Antibody variants against Bacillus subtilis YycD

The target is YycD, an uncharacterized Bacillus subtilis protein: MIKKYAITPNVDADGWFIEVENVAPTALYTSKDAAIEKAKQVAKENSPSKLVIYDQFKNVEEEHSF

The starting antibody Fv: VH: EVQLVQSGAEVKKPGSSVKVSCKASGGSFRQALISWVRQAPGQGLEWMGGIVLLFDYENYAQKFQGRVTITADESTSTAYMELSSLRSEDTAVYYCARSDLEYGFGFDSWGQGTLVTVSS VL: NFMLTQPHSVSESPGKTVTISCTRSSGSIGSSDIYWYQQRPGSAPTTVIYRNSNRPSGVPDRFSGSIDSSSNSASLTISGLKTEDEADYYCQSRDRSNGPLVFGGGTKLTVL

Folding the sequences together gives this model.
């Protein structure tokens, strides 16, 4: 089973969540780059995994497999 | 199956602090959300805060911000809740509760509870 | 932030069906998952419904959960009531805007 991670904007688009398996956000970051860095670290530790990065409009911006 | 075993009951004086432990066995400790929930006598459940080690994530209910500290020791699979500046209103049963992340932010396991009595 | 409001108590006869409501004060009930816990006197809570409508292993299928967007509420329905169902029931959710967990006030179910 492949674990799924996502970087999504919060309601006001002033922060970024890391989501696990499309479940409610686990952490809130004010820096998108910091959220991405942490999510990549976690996804690598839990391989096989996939990370989907959304933009501020909730469109898919990037996808990574680990 | 995950089991959560908490430290024993405590009697405390107003103004002091209490630290309750919650040892987990089974399941992944690092990836779980461990929350602390209290219940005053005859009252409902009240979320105090939680921790997820994997994300360095801590969150606290605003009511307890500044008085509660939640920590965890991955090597012993033990979470701790410390509540300071105790008042008689803090007399309650304190539960730790666990969420596997696929369960979402609800709990799949509960500790047996720790009675903390605050009296002079 | 929001509150989850439950009736203080409900009662019904064995064999009948009871529904316990959980109404969200602001924002949509559907914006976050709903969980239900049963707490018998003197015991820790146990989970009877997770993520709106799923039952943990060992929970009888006479327990069911549902969401009603029009009333902005969730419901726990217990059919075929048994005396062992007499307990306090709590709903719980999470605010996706700021992350805290929120419990309803609890409902005492009496089986007469």
């Amino acid at each position: 089973m492949i674990k799924k991670y996502a970087i999504t904007p919060n309601v006001d688009a002033d922060g970024w969540f890391i989501e696990v398996e499309n479940v409610a956000p686990t952490a809130l970051y004010t820096s998108k780059d910091a959220a991405i860095e942490k999510a990549k670290q976690v996804a690598k530790e839990n391989s096989p995994s996939k990370l989907v990065i959304y933009d501020q409009f909730k469109n898919v911006e990037e996808e990574h497999s680990f | 199956e995950v089991q959560l075993v908490q430290s024993g009951a405590e009697v405390k004086k107003p103004g002091s602090s209490v630290k309750v432990s919650c040892k987990a066995s089974g399941g992944s400790f690092r990836q779980a959300l461990i929350s602390w929930v209290r219940q005053a006598p005859g009252q409902g459940l009240e979320w105090m805060g939680g921790i997820v080690l994997l994300f360095d994530y801590e969150n606290y209910a605003q009511k307890f911000q500044g008085r509660v500290t939640i920590t965890a020791d991955e090597s012993t699979s033990t979470a701790y809740m410390e509540l300071s500046s105790l008042r008689s209103e803090d007399t309650a049963v304190y539960y730790c509760a666990r969420s596997d992340l696929e369960y979402g932010f609800g709990f799949d396991s509960w500790g047996q509870g720790t009675l903390v009595t605050v009296s002079s | 932030n929001f509150m989850l409001t439950q009736p203080h108590s409900v009662s019904e006869s064995p064999g009948k069906t009871v529904t316990i409501s959980c109404t969200r004060s602001s924002g949509s009930i559907g914006s976050s998952d709903i969980y239900w816990y049963q707490q018998r006197p003197g015991s820790a809570p146990t989970t009877v419904i997770y993520r709106n409508s799923n039952r943990p292993s060992g929970v009888p299928d006479r327990f069911s959960g549902s969401i009603d967007s029009s009333s902005n509420s969730a419901s726990l329905t217990i059919s075929g009531l048994k005396t062992e169902d007499e307990a306090d029931y709590y709903c719980q959710s999470r605010d996706r805007s700021n992350g805290p967990l929120v419990f309803g006030g609890g409902t005492k179910l009496t089986v007469l």

The site lies mainly on target strands spanning Phe17 to Tyr29, flanked by loop residues Asn10 and Val11 and a helix carrying Lys38 and Val42. HC and LC mark the antibody's heavy and light chains, each numbered sequentially; residues with neither label belong to the target. All structures and outcomes here are computed, not measured. Each variant is made from, and compared with, the best design so far, called the incumbent.

Q: What does HC Phe105Leu, in CDR-H3, do to the starting design?

A: Predicted affinity probably falls, so the start remains the incumbent. Neither design can be placed reliably on the target, which leaves no contacts to interpret.

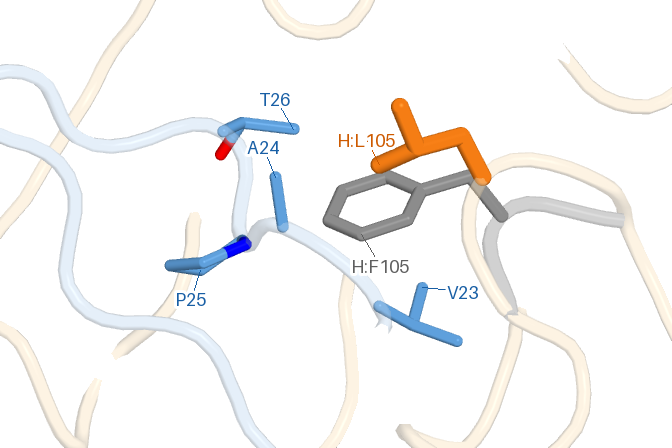
HC Phe105Leu, with the old side chain gray, the new one orange and target residues Val23 to Thr26 blue. The close-ups each come from a single predicted structure, whose polar contacts are dashed; the text follows the consensus of the predictions, so the two can differ.

Q: How does HC Tyr57Phe, in CDR-H2, fare?

A: The predicted effect is probably negative, and tyrosine stays. The mutation removes a hydroxyl, but with both binding modes uncertain, its role is unknown.

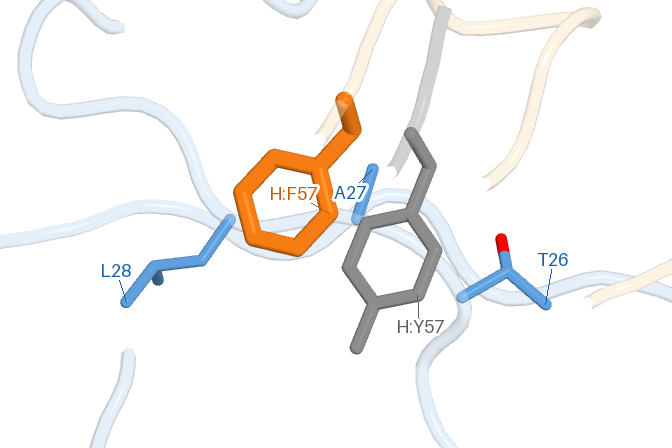
HC Tyr57Phe beside target Thr26, Ala27 and Leu28.

Q: What follows from LC Arg94Phe, in CDR-L3?

A: Predicted affinity rises, and this variant becomes the incumbent. The antibody now takes a well-defined position, with the new ring against Pro25. Aromatic rings often pair well with proline, so this contact may help anchor the loop.

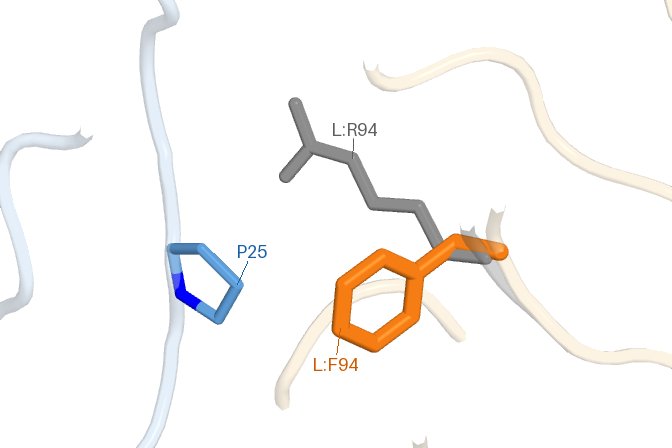
LC Arg94Phe near target Pro25, with the old binder laid onto the new pose.

Q: What about HC Phe55Ser, in CDR-H2?

A: Predicted affinity falls sharply, and the mutation is dropped. Phenylalanine contacts Ile18, Val20, Thr26, Ala27, Lys38 and Val42, bridging strands and helix, while its backbone hydrogen-bonds to Tyr29. With serine, the placement becomes uncertain again. A small polar side chain presumably cannot fill this largely hydrophobic patch.

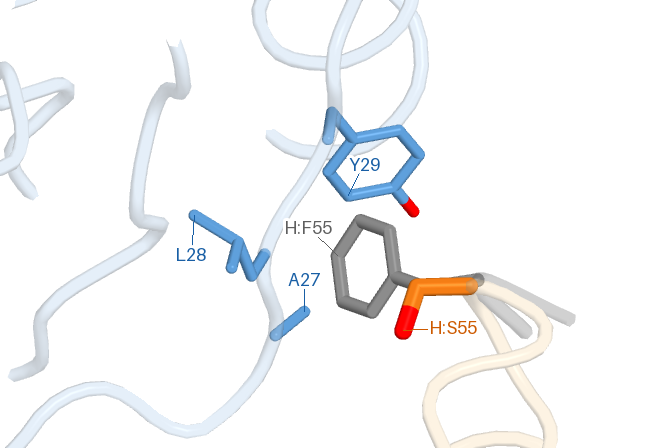
HC Phe55Ser near target Ala27, Leu28 and Tyr29, with the old binder laid onto the new pose.

Q: How does HC Tyr57Trp compare?

A: The predicted effect is negative, so the incumbent stands. Tyrosine lies against Ala27 and Leu28, whereas tryptophan keeps only Ala27. HC Phe55 also loses Ala27, though LC Arg96 gains Pro25. The larger ring seems to fit poorly and disturb its neighbour.

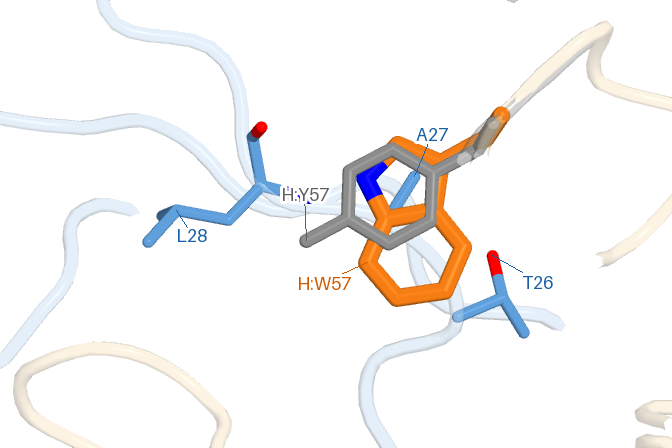
HC Tyr57Trp beside target Thr26, Ala27 and Leu28.

Q: What happens with LC Phe94Val?

A: Predicted affinity holds about level, and phenylalanine is retained. Valine gives up Pro25, and HC Phe55 loses Val20 and Thr26. Meanwhile HC Phe105 reaches Phe17, and the HC Leu54 backbone hydrogen-bonds to Lys38, although HC Arg30 brings a like charge near that lysine. These shifts may offset one another, so the ring appears dispensable.

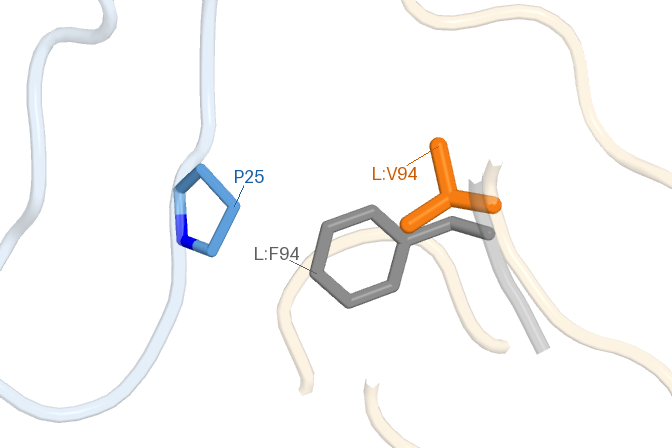
LC Phe94Val next to target Pro25.

Q: What is the effect of HC Phe55Trp?

A: The predicted effect is neutral, leaving the incumbent in place. Tryptophan covers much of the same patch, losing Val20 but adding packing with Tyr5 and Tyr29 and a hydrogen bond to Thr26. Elsewhere, HC Leu101 trades Thr26 for Glu21, and LC Arg51 loses Val23. There seems to be room for a larger ring, but no net reward.

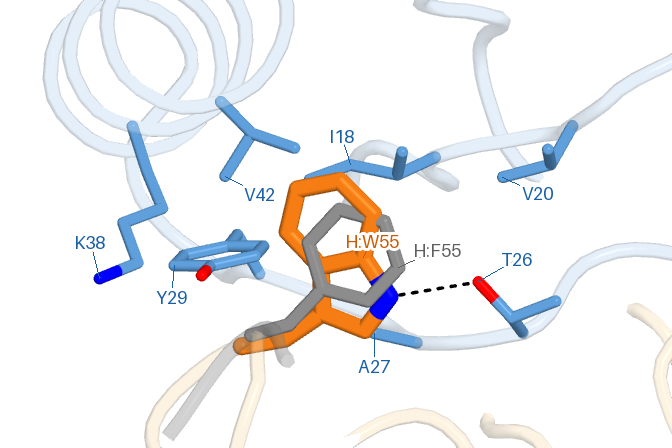
HC Phe55Trp among target Ile18, Val20, Thr26, Ala27, Tyr29, Lys38 and Val42.

Q: And LC Gly99Tyr, in CDR-L3?

A: Predicted affinity hardly moves, so glycine stays. Where glycine has no lasting contact, tyrosine rests on Thr26, Ala27 and Leu28 and hydrogen-bonds to the Thr26 backbone. Other residues gain contacts too, while HC Phe55 loses Ala27. The contacts do not explain why so much added interaction brings no benefit.

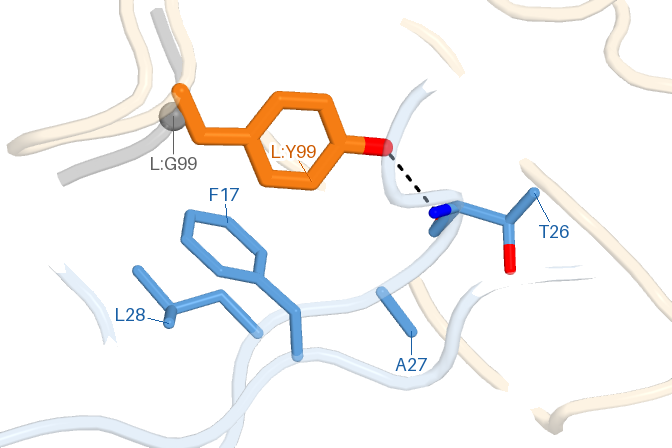
LC Gly99Tyr with target Phe17, Thr26, Ala27 and Leu28.

Q: What does HC Arg30Lys, in CDR-H1, do?

A: Predicted affinity is essentially unchanged, and the mutation is not kept. Both side chains are positive, and neither engages the target steadily. Nearby changes apparently balance out, among them a new hydrogen bond from HC Gln31 to Lys3 and a lost one from the HC Phe55 backbone to Tyr29.

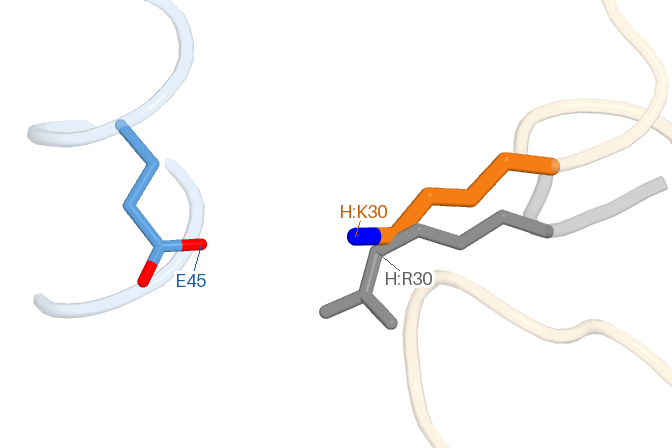
HC Arg30Lys shown with target Glu45.

Q: How does LC Arg96Phe, in CDR-L3, turn out?

A: Predicted affinity falls, and arginine remains. Arginine forms a salt bridge with Glu19 and a backbone-to-backbone hydrogen bond with Val11. Phenylalanine replaces these with a backbone hydrogen bond to Asn10 and packing against Asn10, Phe17 and Pro25. Despite some gains elsewhere, LC Phe94 loses Pro25 and HC Phe55 loses Val20 and Thr26. The ring may win its contacts by displacing better ones.

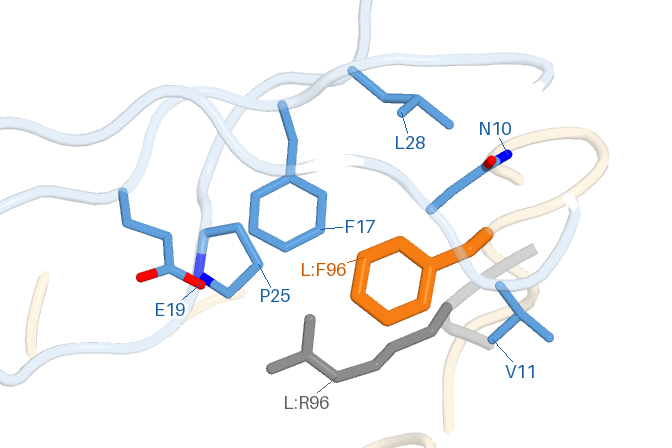
LC Arg96Phe with target Asn10, Val11, Phe17, Glu19 and Pro25.

Q: What comes of HC Glu102Tyr, in CDR-H3?

A: The predicted effect is strongly positive, and the mutation joins LC Arg94Phe in the incumbent. Glutamate sits against Glu21, putting two negative charges together. Tyrosine keeps that contact without the charge, adds Lys3, Tyr5 and Val20, and hydrogen-bonds to Tyr5. Relief of repulsion and extra packing probably both contribute, outweighing a lost hydrogen bond between the HC Phe55 backbone and Tyr29.

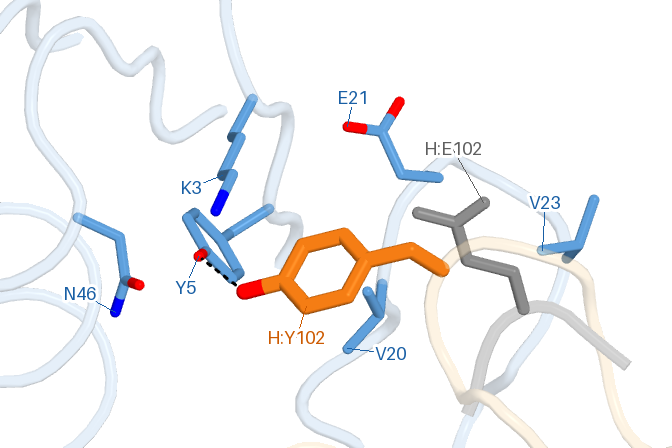
HC Glu102Tyr among target Lys3, Tyr5, Val20 and Glu21.

Q: Where does HC Phe55Met leave the design?

A: Predicted affinity stays about where it is, and phenylalanine is kept. Methionine holds Ile18, Ala27 and Val42 but not Val20 or Thr26, and HC Tyr102 loses its packing with Tyr5. Taken with serine and tryptophan, this suggests that the position needs hydrophobic bulk, aromatic or otherwise.

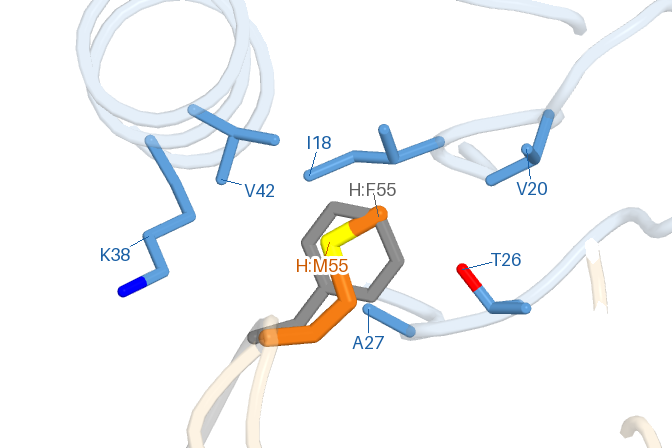
HC Phe55Met among target Ile18, Val20, Thr26, Ala27 and Val42.

Q: What does HC Phe105Leu do in the present incumbent?

A: Predicted affinity rises, and leucine is carried forward. Both side chains touch Ala24 and Pro25, so the contacts offer no clear reason. The same mutation is probably unfavorable in the starting design, which suggests that its value depends on the interface around it.

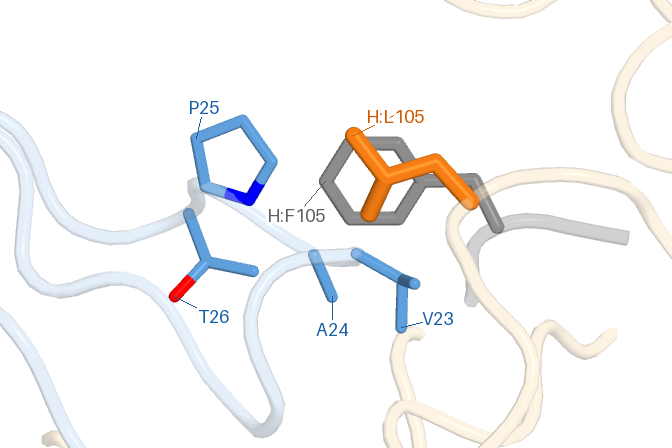
HC Phe105Leu beside target Val23, Ala24, Pro25 and Thr26.

Q: How about HC Gly104Leu, next door in CDR-H3?

A: The predicted effect is strongly negative, so glycine stays. Glycine only grazes Val23 and Ala24. Leucine packs against both, and HC Phe55 gains Tyr5, but HC Leu101 loses Val20, Ala24 and Thr26. The added bulk likely props the loop away from the strands, or disfavors a backbone shape that glycine allows.

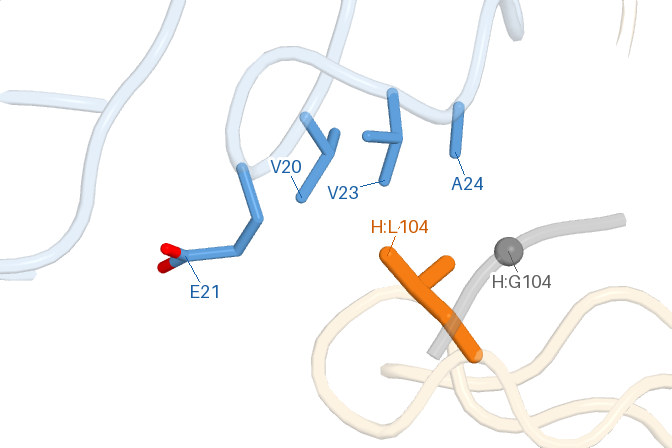
HC Gly104Leu near target Val20, Glu21, Val23 and Ala24.

Q: What results from LC Arg96Leu?

A: There is little change in predicted affinity, and the incumbent holds. Leucine loses the Glu19 salt bridge but keeps the Val11 backbone bond and touches Phe17 and Pro25, while LC Phe94 loses Phe17. The salt bridge thus looks replaceable, and phenylalanine's penalty here may owe more to its bulk or to losing Val11.

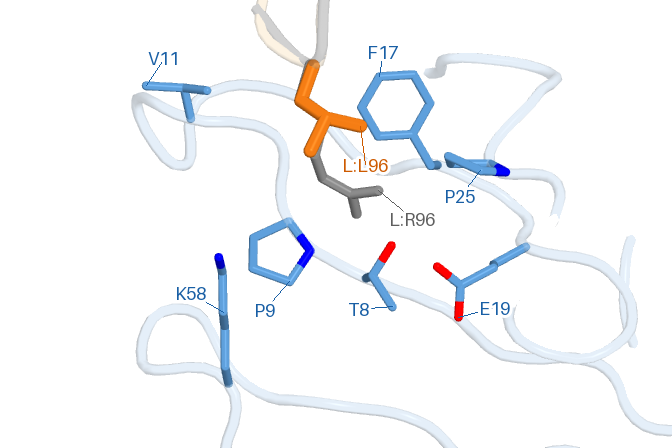
LC Arg96Leu with target Val11, Phe17, Glu19 and Pro25.

Q: How does HC Gln31Thr, in CDR-H1, perform?

A: The predicted effect is negligible, and glutamine is retained. It just brushes Lys3 and Asn46, and threonine makes no persistent contact, so this position seems peripheral.

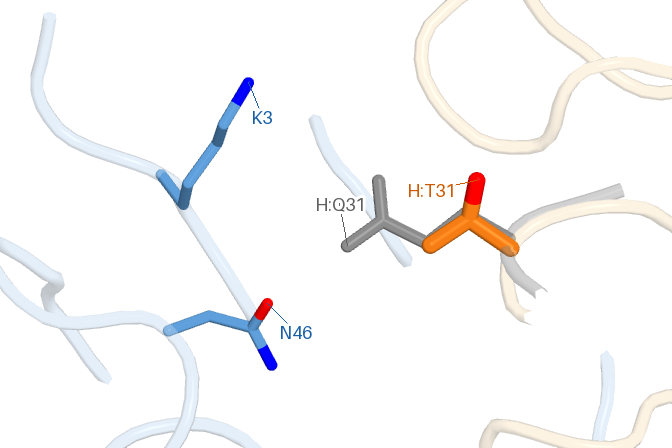
HC Gln31Thr near target Lys3 and Asn46.

The best design overall carries LC Arg94Phe/HC Glu102Tyr/HC Phe105Leu. Its interface is modelled with confidence, and its predicted affinity is far above that of the start.

Its sequence: VH: EVQLVQSGAEVKKPGSSVKVSCKASGGSFRQALISWVRQAPGQGLEWMGGIVLLFDYENYAQKFQGRVTITADESTSTAYMELSSLRSEDTAVYYCARSDLYYGLGFDSWGQGTLVTVSS VL: NFMLTQPHSVSESPGKTVTISCTRSSGSIGSSDIYWYQQRPGSAPTTVIYRNSNRPSGVPDRFSGSIDSSSNSASLTISGLKTEDEADYYCQSFDRSNGPLVFGGGTKLTVL

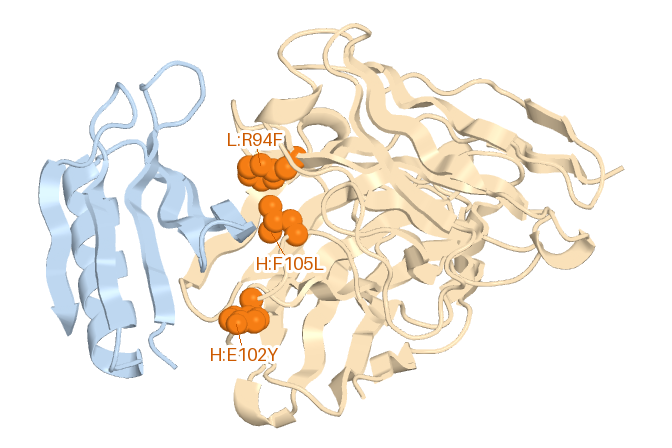
The final complex, with the target pale blue, the binder pale orange and side chains that differ from the start as orange spheres.

Against YycD, the predictions favor a mostly hydrophobic surface laid across the strands. HC position 55 needs a large nonpolar side chain between Ile18, Ala27 and Val42, and phenylalanine, tryptophan and methionine all serve. Beside it, HC Leu54 covers Val42 and HC Tyr57 covers Ala27 and Leu28. In CDR-H3, the favored arrangement has HC Leu101 on Val20, Ala24 and Thr26, uncharged HC Tyr102 against Glu21, compact HC Gly104 and, with the other two mutations present, HC Leu105 on Ala24 and Pro25.

On the light chain, LC Arg51 contacts Val23 and the LC Ser97 backbone bonds to Asn10. The predictions favor phenylalanine or valine at LC position 94, and arginine or leucine at LC position 96, both of which preserve the backbone bond to Val11. They disfavor a negative charge beside Glu21, a small polar residue at HC position 55, tryptophan at HC position 57, phenylalanine at LC position 96 and bulk at HC position 104.